# A Nanobody on a Helix-Turn-Helix Domain: Reading the Interface

The target is a helix-turn-helix domain-containing protein from Lactobacillus, a family whose members commonly bind DNA. The binder is a nanobody, a single antibody domain that reaches its target mainly through three loops, CDR1, CDR2 and CDR3. Every structure here, and every rise, fall or absence of change in binding, is a computational estimate, not a laboratory measurement.

Target sequence: MIYGDINYLFLDHMYKHFILPLIMYDKKHNSHLVQTLSMFFSNNFSYTQTSKLLFIHINTLRARLKKIEELINVDFKNTDSLMNLYIAMRAFQSEKLINKN

Starting nanobody: QVQLQESGGGLVQAGGSLRLSCAASGSTSGLISMGWYRQAPGKEREQVAGITSGDGPAYADSVKGRFTISRDNDTVYLQMNSLKPEDTAVYYCAAYIRDSRNPSIVYEYWGQGTQVTVSS

Backbone model:
Amino acid sequence: MIYGDINYLFLDHMYKHFILPLIMYDKKHNSHLVQTLSMFFSNNFSYTQTSKLLFIHINTLRARLKKIEELINVDFKNTDSLMNLYIAMRAFQSEKLINKN
Amino acid sequence: QVQLQESGGGLVQAGGSLRLSCAASGSTSGLISMGWYRQAPGKEREQVAGITSGDGPAYADSVKGRFTISRDNDTVYLQMNSLKPEDTAVYYCAAYIRDSRNPSIVYEYWGQGTQVTVSS
Repeated sequence: MIYGDINYLFLDHMYKHFILPLIMYDKKHNSHLVQTLSMFFSNNFSYTQTSKLLFIHINTLRARLKKIEELINVDFKNTDSLMNLYIAMRAFQSEKLINKN
Repeated sequence: QVQLQESGGGLVQAGGSLRLSCAASGSTSGLISMGWYRQAPGKEREQVAGITSGDGPAYADSVKGRFTISRDNDTVYLQMNSLKPEDTAVYYCAAYIRDSRNPSIVYEYWGQGTQVTVSS
């Protein structure tokens, strides 16, 4: 067994652990958790800015973010968890952009 | 500089329909989202509906199932069906545009507003 691609395996595991459950939930419930998380990260974790750009009330945003934390068992106040989730989201977005070519 | 041109407001009886449009012109290359807010007399401005690039529309609970937002390039449309007297308000188009050089900067643009009046 060759372990030379640990970074690829790590990113794939992060996607399946953090992002895929949100995609599945969104499809089942016709919700927008992946969009919400992506916008939140892209706007410097600002609740105010994110709610504006998504055209939702800030209380709706807070509820969505809490649902995300519950679904993937993360705490947005924990720096290591937040960093891992951010890396997973950025990897997902890069793959999405490449595949859209 | 971006300008928003709204149209389509007016007077309609309860149960009727109106279609609002908002065309964005100028430097629109960083457009993140466009949508509608409304403000009734004596009330705070509230979010109605919006479309964000790469994802689908969002709606306030009070208009879900009755209003449909759509986007064609830099123009958004709000189809308002089954209108109620409580939908009476000035409707404002808003657009959010990310700066091309500094992604941390987002510019906010507003239309002049268009009156929607729903008589009982």

Residues are numbered sequentially along each chain. The target site combines helix residues, including Gln35, Met39, Lys52, Leu53 and Leu54, with loop residues such as His32, Asn43, Phe55 and Ile56. It is therefore a greasy patch with polar and charged surroundings.

In the starting model, the nanobody's Ile32 and Tyr96 cover Leu53, while Ser33, Tyr37 and Gln47 meet Phe55. Arg98 hydrogen-bonds to Asn43, and Glu108 forms a salt bridge with Lys52. This design is the first baseline. Each variant is compared with the current baseline, and its mutations carry forward only if it replaces that baseline.

## CDR1 and CDR3 around Leu53 and Phe55

Problem: What happens when G35N in CDR1 and R98I in CDR3 are made together?

Solution: The variant is much less likely to bind, by the model, so the baseline stands. Gly35 had only marginal contact with the target's Phe55, while Arg98 hydrogen-bonded to Asn43. No reliable placement emerges for the variant. Isoleucine cannot replace arginine's polar interactions, but the pairing hides how much each mutation matters.

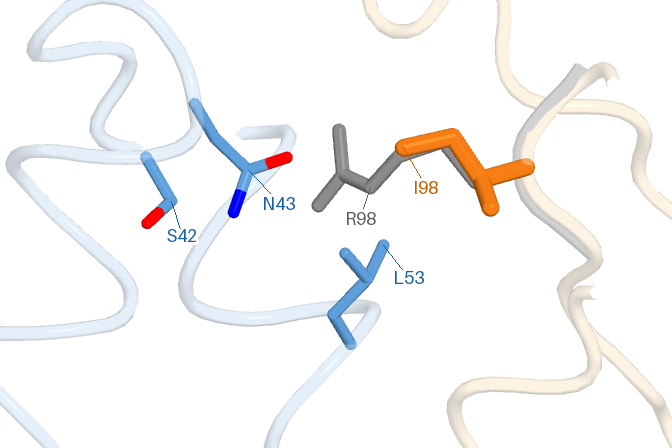
Close-up of R98I laid onto the earlier design's pose, with the old side chain gray, the new one orange, and the target's Ser42, Asn43 and Leu53 blue. Only one of the repeated predictions is pictured each time, with dashes for its possible hydrogen bonds; some don't hold up in repeat predictions, and the text doesn't count them.

Problem: Ser104 lies in CDR3. Does S104N, which exchanges one polar side chain for a larger one, change the prediction?

Solution: By the model, this variant is about as likely to bind as the baseline, which is kept. Ser104 had no steady contact with the target, and Asn104 only grazes Asn44. Such a slight contact probably adds little.

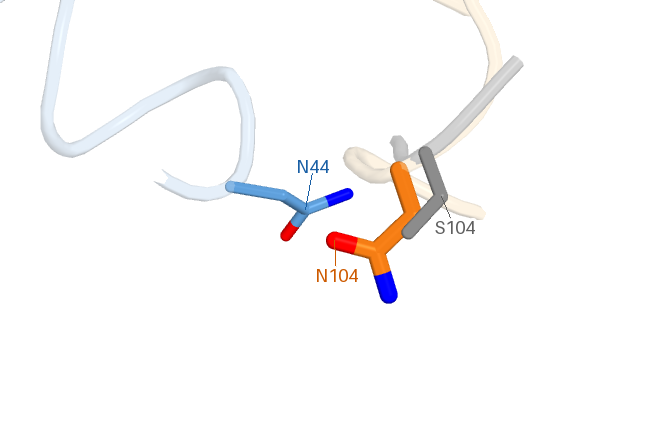
Close-up of S104N, with the target's Asn44 in blue.

Problem: Two larger side chains change at once: I32L in CDR1 and Y96S in CDR3. How does the interface respond?

Solution: Binding becomes much less likely, by the model, and neither mutation is carried forward. In the baseline, Ile32 rested against Met39 and Leu53, and Tyr96 covered Lys52, Leu53 and Phe55. The variant has no dependable modelled position. Serine offers far less surface than tyrosine, which may contribute, but the two effects cannot be separated.

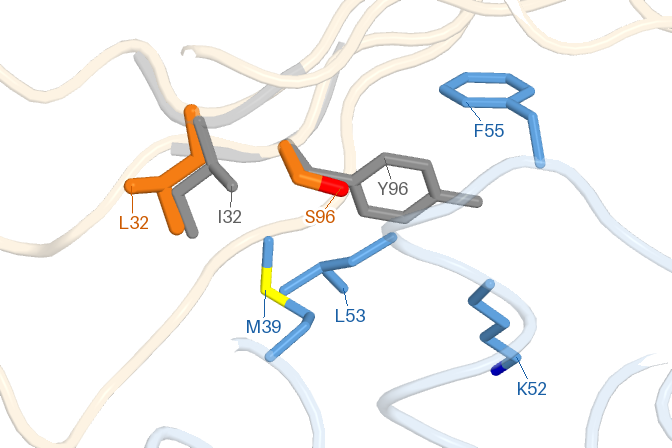
Close-up of Y96S and I32L laid onto the earlier design's pose, with the target's Met39, Lys52, Leu53 and Phe55 in blue.

Problem: Glycine has no side chain beyond a hydrogen. What does G35T do in CDR1?

Solution: It makes the variant much less likely to bind, by the model, and the baseline remains in place. Gly35 only brushed Phe55, yet the model cannot place the threonine variant with confidence. The likely reason is size: this position may have little room for a side chain.

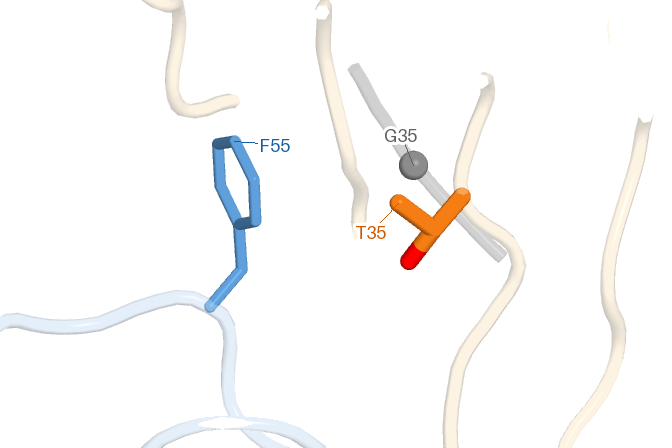
Close-up of G35T, with the target's Phe55 in blue.

Problem: I97V trims a greasy CDR3 side chain slightly. Does that matter?

Solution: The model rates the variant about as likely to bind, and the baseline does not change. Neither Ile97 nor Val97 has a steady target contact. Elsewhere, the hydrogen bond from Arg98 to Asn43 and the salt bridge from Glu108 to Lys52 both disappear from the model. The contacts do not explain why those losses leave the prediction level.

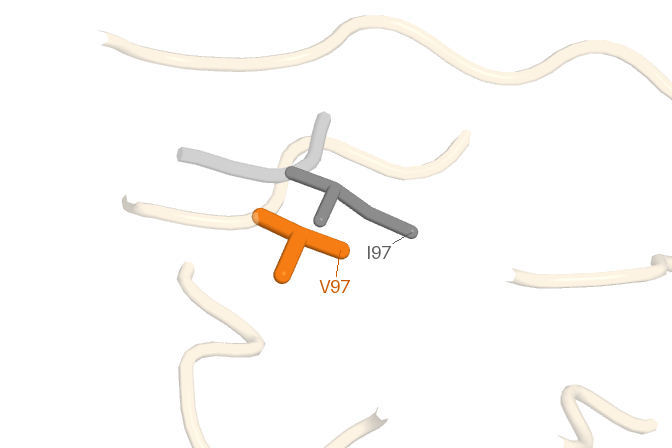
Close-up of I97V, with the old side chain gray and the new one orange; no target residue is close enough to be drawn.

Problem: What follows from combining G35N in CDR1 with V106I in CDR3?

Solution: This variant is much less likely to bind, by the model, so the baseline is retained. Gly35 had slight contact with Phe55, and Val106 had slight contact with Asn43, Gln49 and Leu53. The variant's position on the target is unresolved. Added bulk at 35 is a plausible cause, since G35T gives a similar result alone, but V106I cannot be cleared of blame.

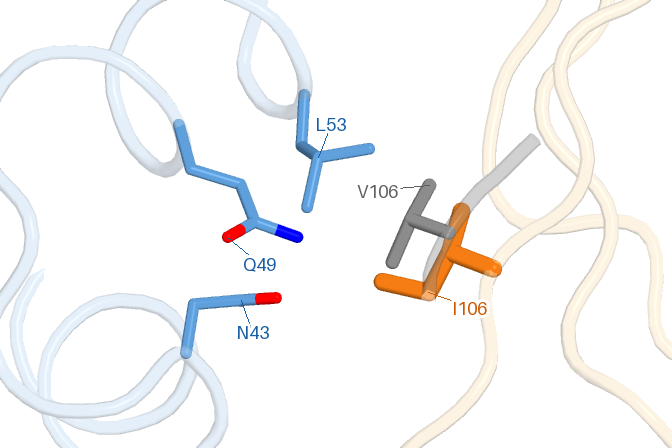
Close-up of V106I, with the target's Asn43, Gln49 and Leu53 in blue.

## Ser33 and the nearby CDR3 surface

Problem: Ser33 sits in CDR1. Can S33R put a long, charged side chain there?

Solution: The model makes this variant much less likely to bind, and Ser33 stays. Its side chain hydrogen-bonded to the backbone of Leu53 and touched Phe55. With arginine, no trustworthy arrangement is found. Arginine's size and charge probably suit this greasy surface poorly.

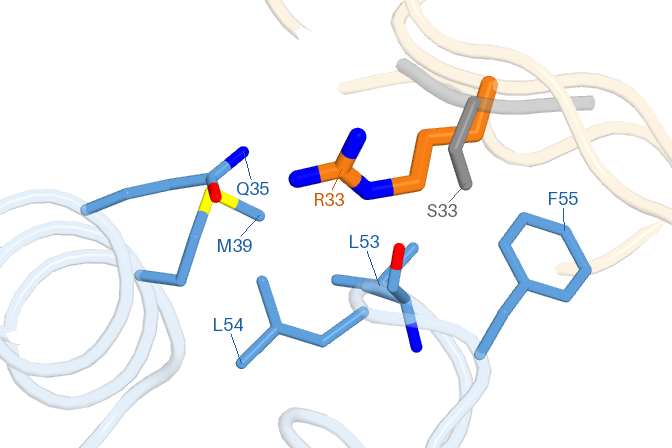
Close-up of S33R, with the target's Gln35, Met39, Leu53, Leu54 and Phe55 in blue.

Problem: S33T keeps the hydroxyl group and adds one methyl group. What changes?

Solution: Very little: the variant is about as likely to bind, by the model, and the baseline holds. Thr33 keeps the hydrogen bond to the backbone of Leu53, but lies against Leu53 instead of Phe55. Val106 also gains contact with Gln49. The retained hydroxyl may explain why the exchange is tolerated.

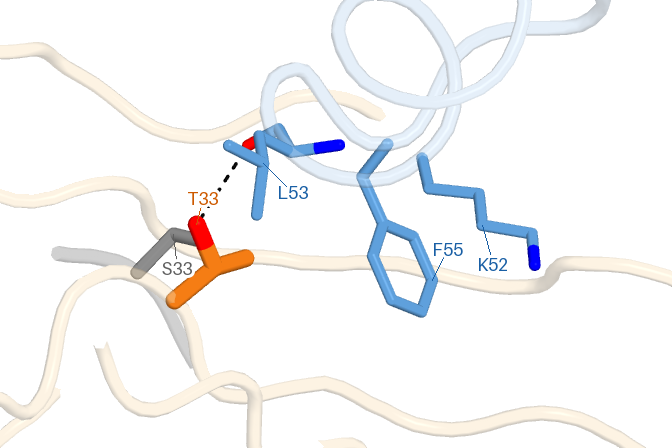
Close-up of S33T, with the target's Lys52, Leu53 and Phe55 in blue.

Problem: Ala94 is a small residue at the start of CDR3. What does A94Y do there?

Solution: The variant becomes much less likely to bind, by the model, and Ala94 is kept. Alanine made light contact with Phe55, whereas the tyrosine variant has no well-defined pose. A side chain this large may not fit, even though an aromatic ring could in principle suit a greasy surface.

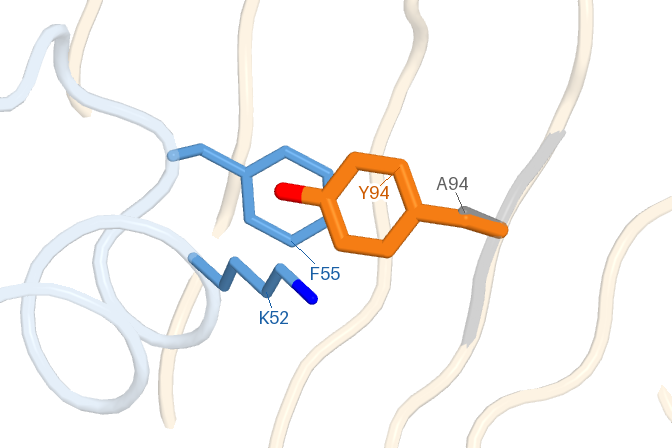
Close-up of A94Y laid onto the earlier design's pose, with the target's Lys52 and Phe55 in blue.

Problem: Would S33F, which places an aromatic ring in CDR1, suit the neighbouring Phe55?

Solution: By the model, binding is much less likely, and the mutation is dropped. Serine's hydrogen bond to the Leu53 backbone and its contact with Phe55 have no dependable replacement in the model. Phenylalanine is bulky and lacks a hydroxyl, so it probably cannot do serine's job.

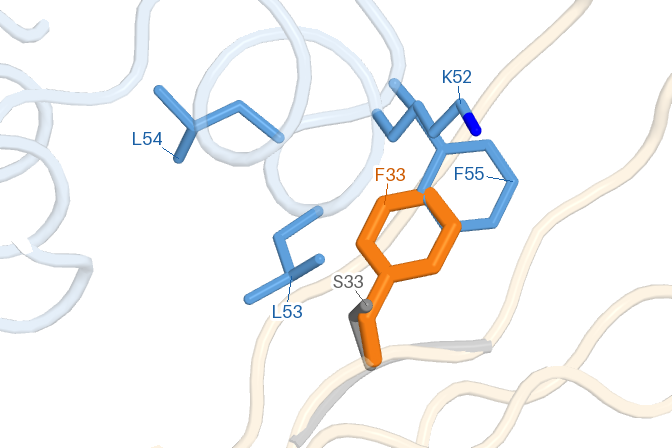
Close-up of S33F laid onto the earlier design's pose, with the target's Lys52, Leu53, Leu54 and Phe55 in blue.

## CDR2 across Gln35 and Ile56

Problem: Thr52 belongs to CDR2. What happens if T52W replaces it with a large aromatic residue?

Solution: The variant is about as likely to bind, by the model, leaving the baseline unchanged. Thr52 hydrogen-bonded to the Leu53 backbone; Trp52 instead lies against Gln35 and Leu54. Val106 also reaches Gln49. Tryptophan's broad surface may offset the missing hydrogen bond.

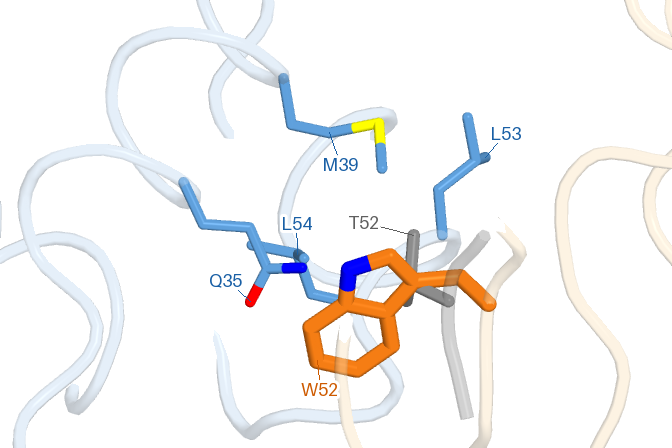
Close-up of T52W, with the target's Gln35, Met39, Leu53 and Leu54 in blue.

Problem: A58Q lengthens a small CDR2 side chain and makes it polar. How does the prediction move?

Solution: The variant is more likely to bind, by the model, and becomes the new baseline, carrying Gln58 forward. Ala58 only skimmed Leu54, Phe55 and Ile56. Gln58 touches His32 and Ile56 and hydrogen-bonds to Gln35 and Arg64. These added contacts may outweigh the salt bridge between Glu108 and Lys52, which is lost.

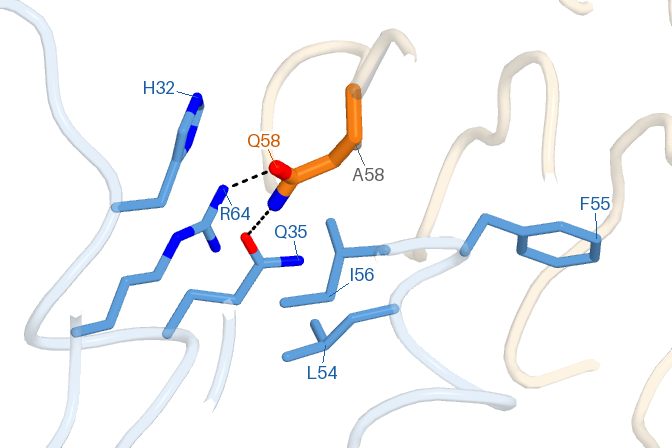
Close-up of A58Q, with the target's His32, Gln35, Leu54, Phe55, Ile56 and Arg64 in blue.

## CDR3 at Asn43 and CDR1 at Leu53

Problem: With Gln58 in place, what does R98P do to CDR3?

Solution: It makes the variant less likely to bind, by the model, so Arg98 remains. In this baseline, Arg98 has only slight contact with Ser42 and Asn43, but the proline variant has no clear placement. Proline lacks arginine's long, charged side chain, a plausible reason for the decline.

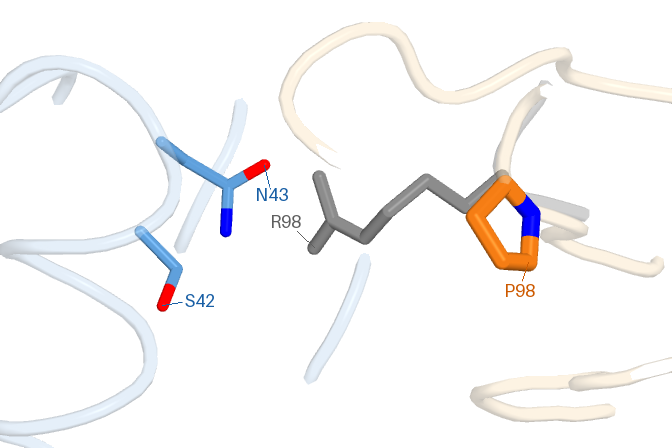
Close-up of R98P, with the target's Ser42 and Asn43 in blue.

Problem: S33G removes the side chain at position 33 altogether. Is that acceptable?

Solution: The model finds this variant less likely to bind, and the baseline keeps Ser33. The hydrogen bond to the Leu53 backbone goes, and Gly33 only grazes Phe55. Ile32 loses Met39 and Ala94 loses Phe55, although Glu108 regains its salt bridge with Lys52. Losing the serine hydroxyl probably contributes.

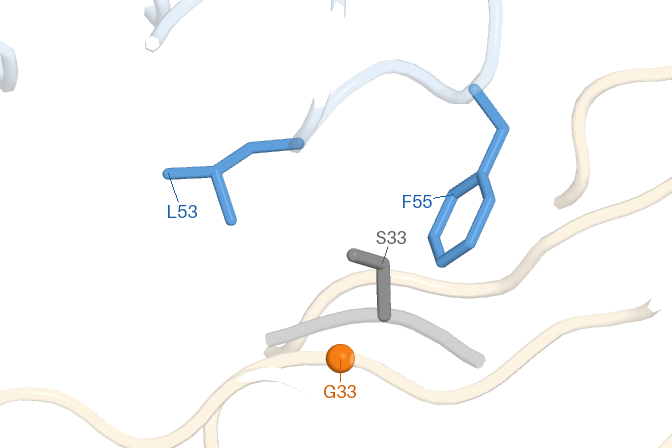
Close-up of S33G, with the target's Leu53 and Phe55 in blue.

## CDR2 at His32 and the surrounding loops

Problem: Gly56 in CDR2 has no steady target contact. What does G56I bring?

Solution: Binding is more likely, by the model, and this variant becomes the baseline with Ile56 added to Gln58. The binder's Ile56 now lies against the target's His32 and Gln35. Asp55 loses contact with Gln35, and Gln58 loses His32. Isoleucine's extra greasy surface may more than compensate.

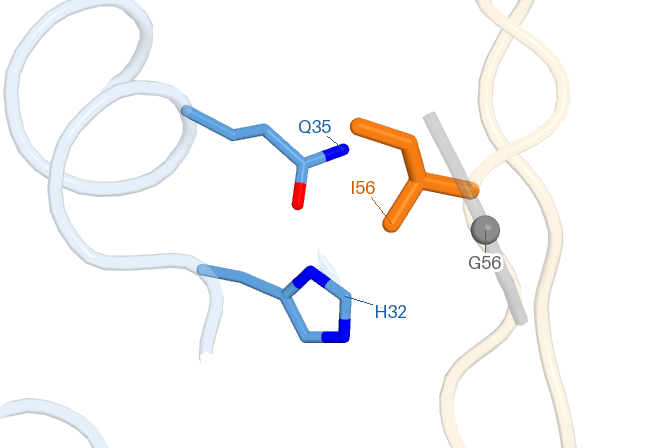
Close-up of G56I, with the target's His32 and Gln35 in blue.

Problem: P103R adds a positive charge in CDR3. Does it affect binding?

Solution: The variant is about as likely to bind, by the model, and Pro103 is retained. Neither residue has a steady target contact, which fits the unchanged prediction.

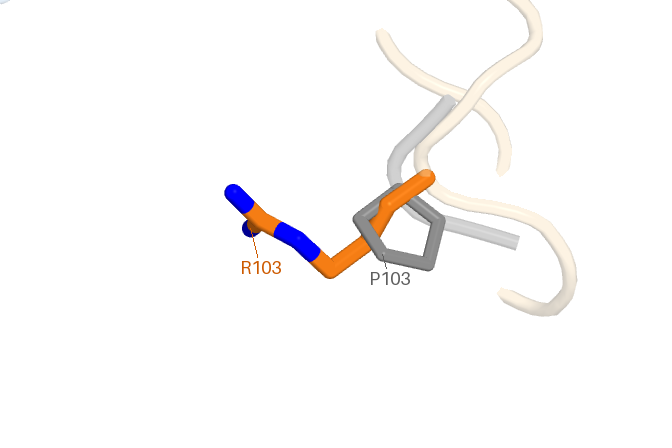
Close-up of P103R, with the old side chain gray and the new one orange; no target residue is close enough to be drawn.

Problem: M34R in CDR1 is paired with Q58A in CDR2, which restores the starting alanine. What is their joint effect?

Solution: Together they make the variant more likely to bind, by the model, and both enter the new baseline. Residue 34 barely meets Phe55 before or after. Gln58 touched Ile56 and hydrogen-bonded to Arg64; Ala58 instead touches Phe55. These contacts do not explain the gain, and neither mutation can claim it alone.

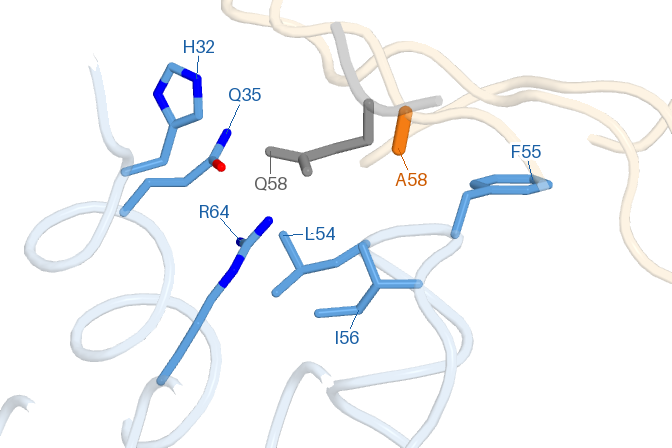
Close-up of Q58A, with the target's His32, Gln35, Leu54, Phe55, Ile56 and Arg64 in blue.

## The complete interface

The last baseline is the best design overall and, by the model, much more likely to bind than the start. It differs from the start by M34R and G56I, since position 58 is alanine again. Its modelled interface carries moderate confidence.

Final nanobody: QVQLQESGGGLVQAGGSLRLSCAASGSTSGLISRGWYRQAPGKEREQVAGITSGDIPAYADSVKGRFTISRDNDTVYLQMNSLKPEDTAVYYCAAYIRDSRNPSIVYEYWGQGTQVTVSS

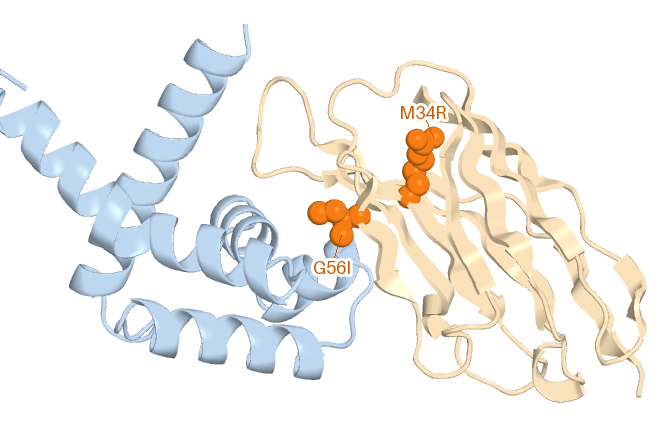
The whole final complex, with the target pale blue, the binder pale orange, and side chains that differ from the start shown as orange spheres.

## What this target wants from a binder

The predictions favor a greasy centre with selective polar contacts. Ile32 and Tyr96 cover Leu53, and Tyr96 also meets Lys52 and Phe55. Keeping both is prudent, although they were changed only together. Tyr37 and Gln47 support the Phe55 side, but neither was tested.

Position 33 favors a small side chain with a hydroxyl: serine and threonine score alike, while glycine, arginine and phenylalanine do worse. Position 35 favors glycine; threonine is harmful alone, and asparagine appears only in harmful pairs. Position 94 favors alanine over tyrosine.

In CDR2, isoleucine at 56 suits His32 and Gln35, while position 52 accepts threonine or tryptophan. Position 58 is less settled: glutamine helps in the starting background, but alanine returns in a better pair with M34R.

In CDR3, arginine at 98 is preferable to proline and can reach Asn43. Glu108 can pair with Lys52, though that salt bridge comes and goes without tracking the predictions. The changes tested at 97, 103 and 104 matter little. Above all, the predictions advise against forcing bulk into positions 33, 35 and 94.